Biochemist: The target is a PIN domain nuclease from Actinomycetes: MRLLVDSHVLLWLLYEPERIGPDAIRAIEQSESVAVSVASLWELTLKHRAGKLLPAPTELAEGIDALALDELPLLRRHVVAMRDVVLPHGDPFDAVLIAQAQSEARTFVTADRMLIASRYEAIDVRR

The starting antibody Fv, numbered sequentially along its heavy (HC) and light (LC) chains, is: VH: QITLKESGPTLVKPTQTLTLTCTFSGFSLTESAVAMSWIRQPPGKALEWLALIYGDDSTRNNPSLKSRLTVTKDTSKNQVVLTMTNMDPVDTATYYCARASLFPSFDYWGQGTLVTVSS VL: DIQMTQSPSSLSTSVGDRVTITCRASQGINTFLAWYQQKPGKAPKLLIYEAYILDSGVASRFSGSGSGTDFTFTISSLQPEDVATYFCQQYDDFPLTFGQGTKLEIK

Modelled complex:
């Protein structure tokens, strides 16, 4: 199984792994690949610049490398595929991550109950 | 186990300076992903954020109280100290210290200490 | 400063009922919103952050939704231990600000 984690799951992997449920830990451990999108780093960098996120982007990047997570670049095909993503309220970062997960045949990992209940396949990171 | 506890005087007179200490355990404030905050609640009223101090010693103070507030830390003692000058009866409140992790939402709180400002 | 307005100010309902509390921000705050429970004489307890993410150990009957200016906190089936005051808090911009609270009681 090839995974794509959202920005919250990345923060949990780096700083609060105890919040990750046992089923999600098994899925991560058994996976072929766990990726983090450049779009998530972009989102977290914007939050940090605004004072809404405590860790700095350079620290996040170092943590990604230390965990040997794969980087998923943001490509034209991902951006174009956002057109077909239907979410109740458009967080553009959620939309692009779902588009990337579908385009790259990755299973999305999230704590967002609305995304877990959505039409898009997702692993609940808390379970 | 993460714990936070406020200590200091419970009664101060108008114009005096209030000094409160938050003693915490179970984490380090040298980590960039953690910050400490002071928040107060006047009796029967909403919570009011006072200040935030980060692991790198930078601070943010509520602008309405900016010149009256100083927040410092002593990482060797696991303490954060609030100093608030020129106390007034309207400053009567329960004062909490609280921890922020990753975001400025507060996942652990002390029990609070009621500070009464009166003659 | 971003003002947070909660509705209703108080609510009385029965065990097992669905409870809904709303919070409105005076400007868009994306999803940078937390919900707290405060019992009398106790410190607030974080229930939800990022509008919808349950904090660790929080019961699944609690949920949150919304983005922008309008947010909803829900208890799917009210339990006796849920009697408390509930607050929202925004962290989109400084100063950090809280709603005035909703007092929840059981009939």

Structural biologist: All the structures and binding changes here are computed predictions, not measurements.

Biochemist: What do LC Y52D and D55Q do? The tyrosine rests against target D112, and the aspartate pairs with target R19.

Structural biologist: Predicted affinity is higher, making this the running best. LC D52 forms a salt bridge with target R113, while LC Q55 hydrogen-bonds to target R19. Engaging both arginines may help, though neither substitution is tested alone.

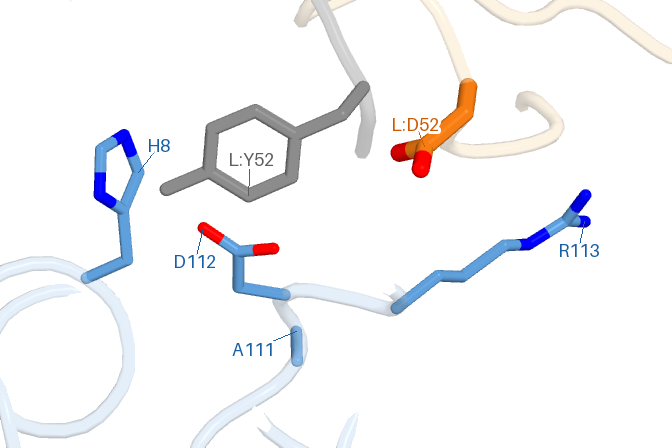
LC Y52D near target D112 and R113, with the old side chain gray, the new orange and target residues blue. Each close-up shows one of several predicted models, with close polar atoms joined by dashes; the text counts only contacts that most of the models share.

Biochemist: And HC A100R with L102I? The alanine grazes target L54; the leucine contacts target Y15, E16 and P55 and shares a backbone hydrogen bond with target L54.

Structural biologist: Predicted binding is greatly reduced. Neither new residue can be placed reliably, so contacts offer no explanation.

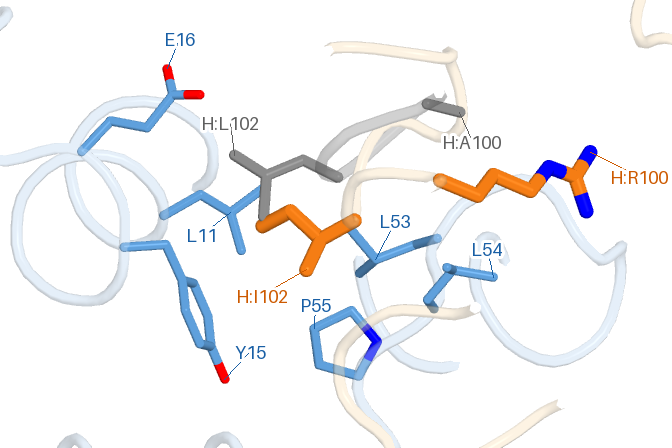
HC A100R and L102I near target Y15, E16, L54 and P55.

Biochemist: HC S32 and S101 hydrogen-bond to target E59 and E16, respectively. What about HC S32N with S101N?

Structural biologist: The pair is predicted to be neutral and is not kept. Both bonds disappear, but LC Y49 bonds to target E16 and LC I53 meets target R19, perhaps compensating.

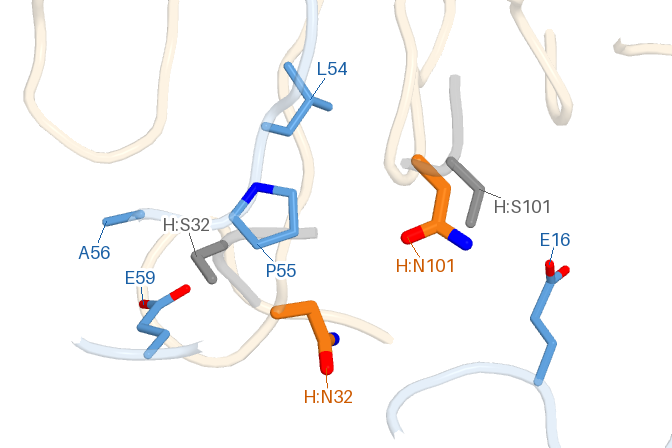
HC S32N and S101N near target E16, L54 and E59.

Biochemist: How do HC P104Y and LC F94M fare? The proline lies against target K52, the phenylalanine against target G51.

Structural biologist: They are predicted to destabilize the complex. The tyrosine reaches target K52 and L54, but the methionine finds no steady partner, and HC A35, Y54 and R60 lose contacts. The bulkier ring may displace its neighbours.

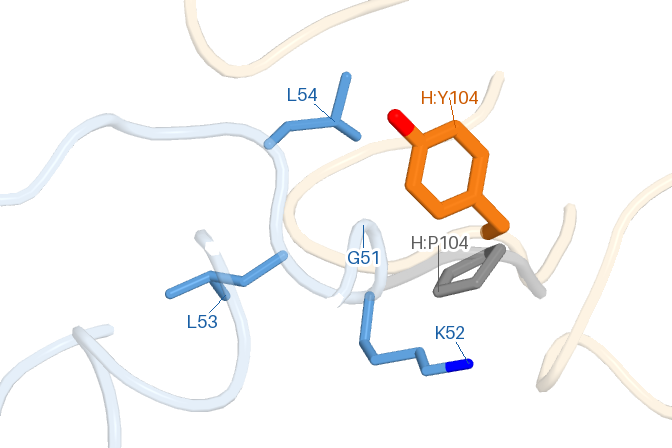
HC P104Y beside target K52 and L54.

Biochemist: What about HC E31T with LC N30D? The glutamate has no lasting contact, and the asparagine only brushes target D91.

Structural biologist: Predicted binding is improved, and both carry forward. HC T31 hydrogen-bonds to target E59, and HC S32 gains contacts with target P55, A56 and E59. LC D30 has no steady partner. Removing a negative charge near target E59 plausibly lets the loop settle.

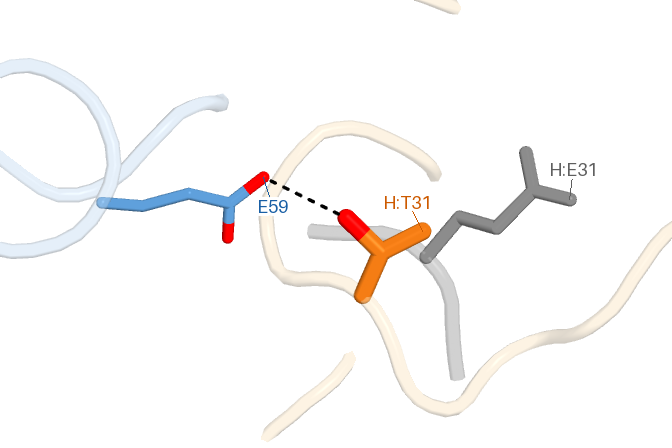
HC E31T beside target E59.

Biochemist: And HC L102Q with LC L54W? The HC leucine sits against target Y15 and P55; the LC leucine's backbone bonds to target R19.

Structural biologist: Predicted binding is essentially unchanged, so the running best stands. The glutamine bonds to target E16 and the tryptophan meets target R113, possibly offsetting lost packing on target P55 and the lost HC T31 bond.

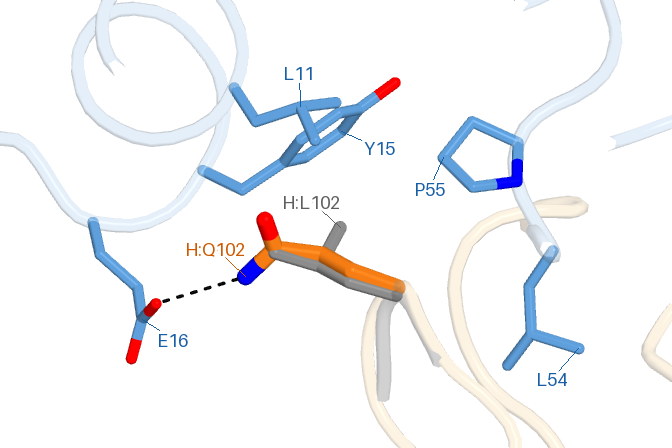
HC L102Q near target Y15, E16 and P55.

Biochemist: Suppose those same leucines change through HC L102Y and LC L54Q?

Structural biologist: That variant is expected to be a weaker binder. The tyrosine adds contacts with target L11 and E16, and both backbone bonds persist, so the contacts don't explain the decline.

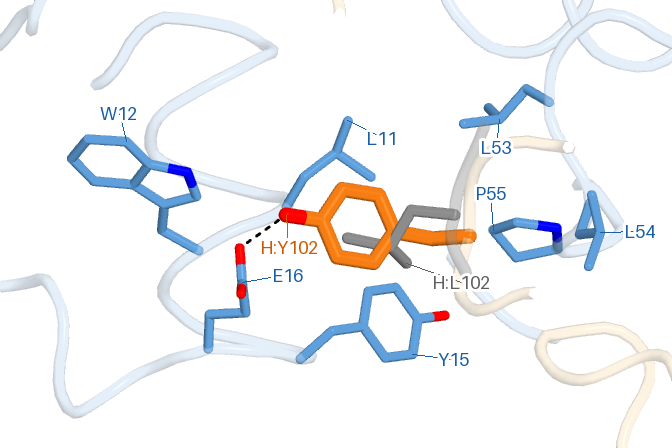
HC L102Y among target L11, Y15, E16 and P55.

Biochemist: What of HC S32R with LC F94L? The serine touches target P55 and bonds to target A56 and E59; the phenylalanine covers target G51.

Structural biologist: Predicted affinity is much lower. The arginine lies against target H48 instead, HC T31 loses its bond, and the leucine makes no stable contact. Arginine is probably too long for the serine's close-range network.

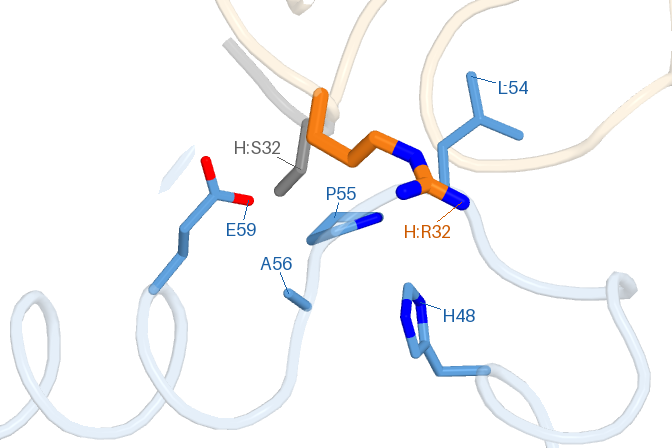
HC S32R near target H48, A56 and E59.

Biochemist: And HC P104E with LC L54Y, where proline meets target K52 and the leucine backbone bonds to target R19?

Structural biologist: Together they are predicted to be strongly deleterious. The tyrosine bonds to target R113 and R126, but the glutamate merely skims target L54, and HC T31 and S32 lose contacts. Proline may be holding its loop in shape.

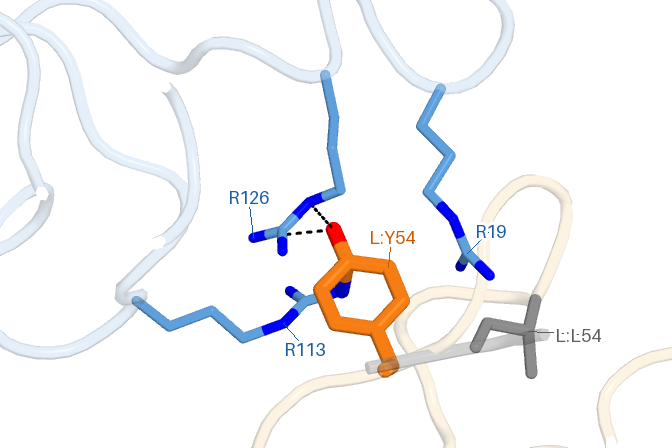
LC L54Y near target R19, R113 and R126.

Biochemist: HC A33 touches target Y15 and P55, and framework residue LC Y49 bonds to target W12 and E16. What follows from HC A33M with LC Y49L?

Structural biologist: Predicted binding is reduced. Methionine keeps alanine's partners, but leucine loses both bonds, and HC T31 and S32 shed contacts. The missing hydroxyl or crowding by methionine could be responsible.

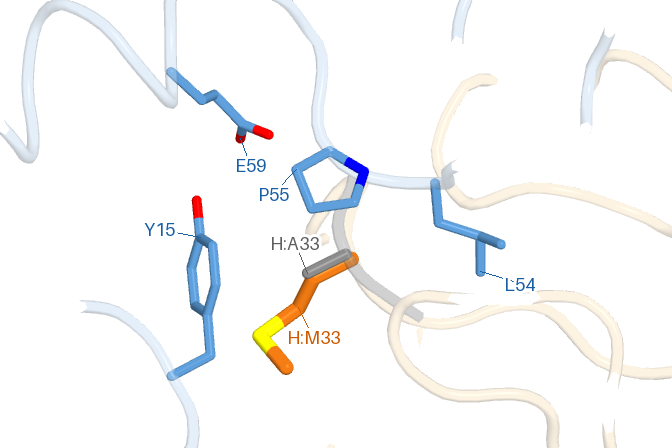
HC A33M near target Y15, P55 and E59.

Biochemist: How about HC S101F with LC F94G? The serine now just grazes target L54, while the phenylalanine contacts target G51.

Structural biologist: This pair is predicted to stabilize the complex and joins the running best. HC F101 lies against target E16 and HC P104 gains target L54, although the glycine has no steady partner and HC Y54 and F103 lose some packing. The added ring or the room left by glycine may improve the fit.

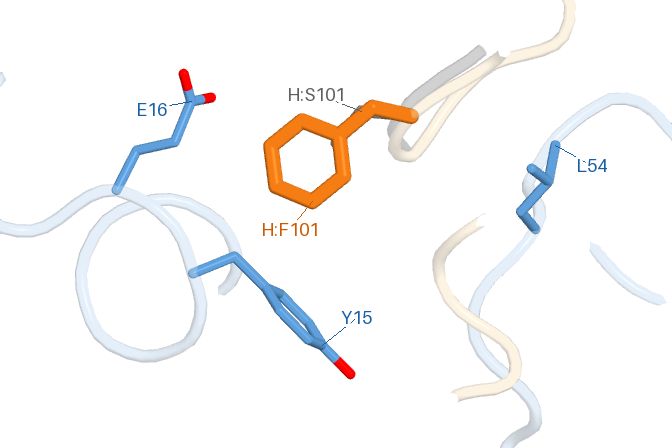
HC S101F near target Y15, E16 and L54.

Biochemist: What about HC F103Y with P104Q? The phenylalanine contacts target H8 and L53, the proline target K52 and L54.

Structural biologist: Predicted affinity is lower. Tyrosine retains only target L53, glutamine trades packing for a bond to the target G51 backbone, and LC F32 leaves target K47. This patch seems to prefer nonpolar side chains.

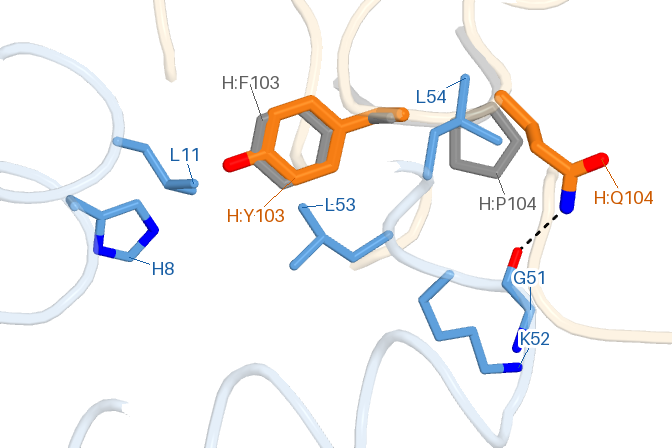
HC F103Y and P104Q near target H8, G51 and L53.

Biochemist: And HC F103Q with P104H, starting from those same contacts?

Structural biologist: These are also predicted to be deleterious. Glutamine only brushes the target, histidine keeps just target L54, and LC F32 and I53 lose contacts. Poorer nonpolar packing is again a likely cause.

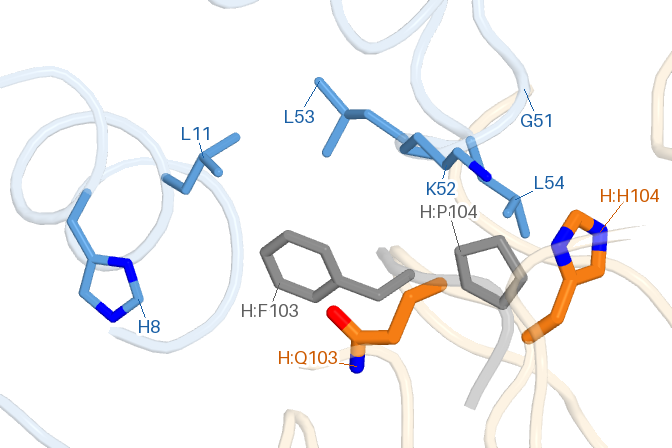
HC F103Q and P104H near target H8, K52 and L54.

Biochemist: What happens with HC L102I and LC Q55G? The leucine rests on target Y15 and P55; the glutamine now hardly reaches target R19.

Structural biologist: Predicted binding is about the same, and neither is kept. Isoleucine preserves leucine's contacts and adds target L11 and E16, glycine stays marginal, and HC P104 loses target L54. This tolerance suggests HC A100R drove the earlier large drop, though the background differs.

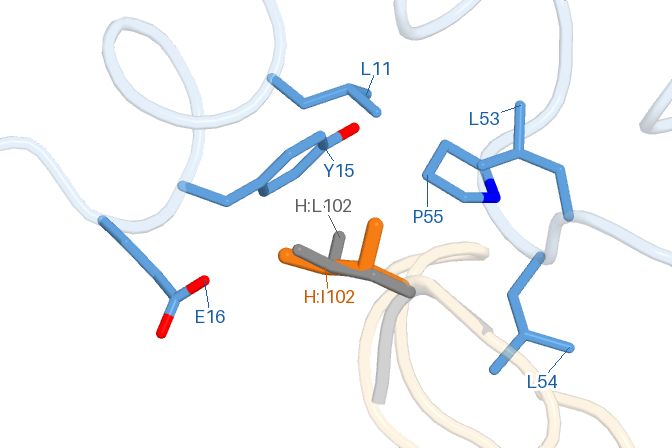
HC L102I among target L11, Y15, E16 and P55.

Biochemist: And HC A35M with F103I? The alanine touches target L54, the phenylalanine target H8 and L53.

Structural biologist: The variant is expected to be a weaker binder. Methionine keeps target L54, but isoleucine scarcely reaches the target, and HC P104 and LC I53 lose contacts. Isoleucine may be too short, or methionine too bulky.

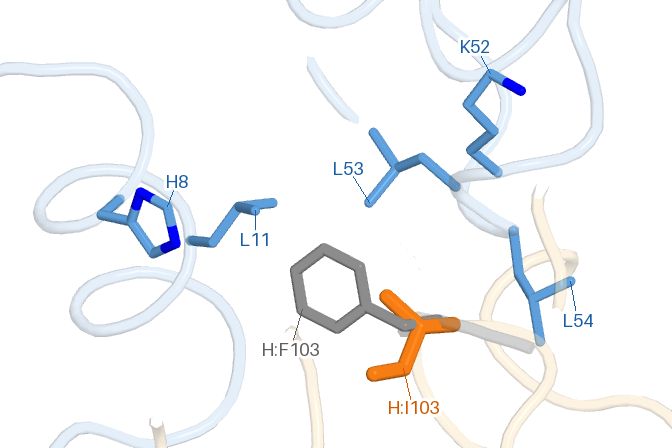
HC F103I near target H8, L53 and L54.

Biochemist: Which variant is best overall?

Structural biologist: The one combining HC E31T and S101F with LC N30D, Y52D, D55Q and F94G. Its predicted affinity is much higher than the start's, and its interface is confidently modelled: VH: QITLKESGPTLVKPTQTLTLTCTFSGFSLTTSAVAMSWIRQPPGKALEWLALIYGDDSTRNNPSLKSRLTVTKDTSKNQVVLTMTNMDPVDTATYYCARAFLFPSFDYWGQGTLVTVSS VL: DIQMTQSPSSLSTSVGDRVTITCRASQGIDTFLAWYQQKPGKAPKLLIYEADILQSGVASRFSGSGSGTDFTFTISSLQPEDVATYFCQQYDDGPLTFGQGTKLEIK

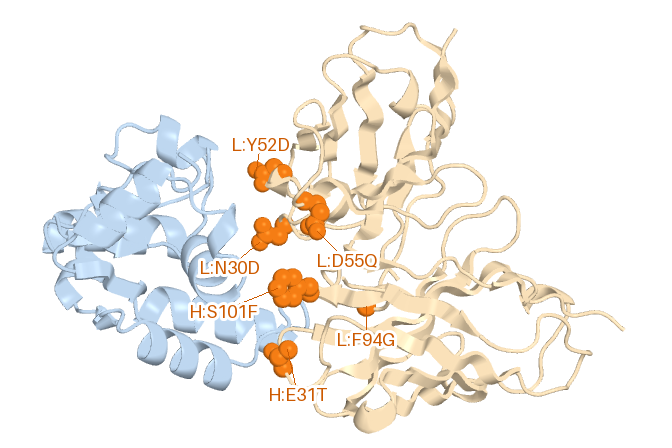
The final complex, target pale blue and binder pale orange, with side chains that differ from the start as orange spheres.

Biochemist: So what does this target want from a binder?

Structural biologist: The predictions favor nonpolar packing around the target's K52 to P55 loop and helical H8, Y15 and E16: phenylalanine at HC 101 and 103, leucine or isoleucine at HC 102 with its backbone bond to target L54, proline at HC 104, and alanines at HC 33 and 35. They also favor small hydroxyl side chains at HC 31 and 32, facing target E59. LC F32 and D92 hold target K52, and LC Y49 bonds to target R19, whereas the LC D52 salt bridge is absent from the final model.

Because substitutions come in pairs, individual preferences are inferences. Still, the predictions argue against arginine at HC 32 or 100, extra bulk at HC 33 or 35, and replacing HC F103, HC P104 or LC Y49.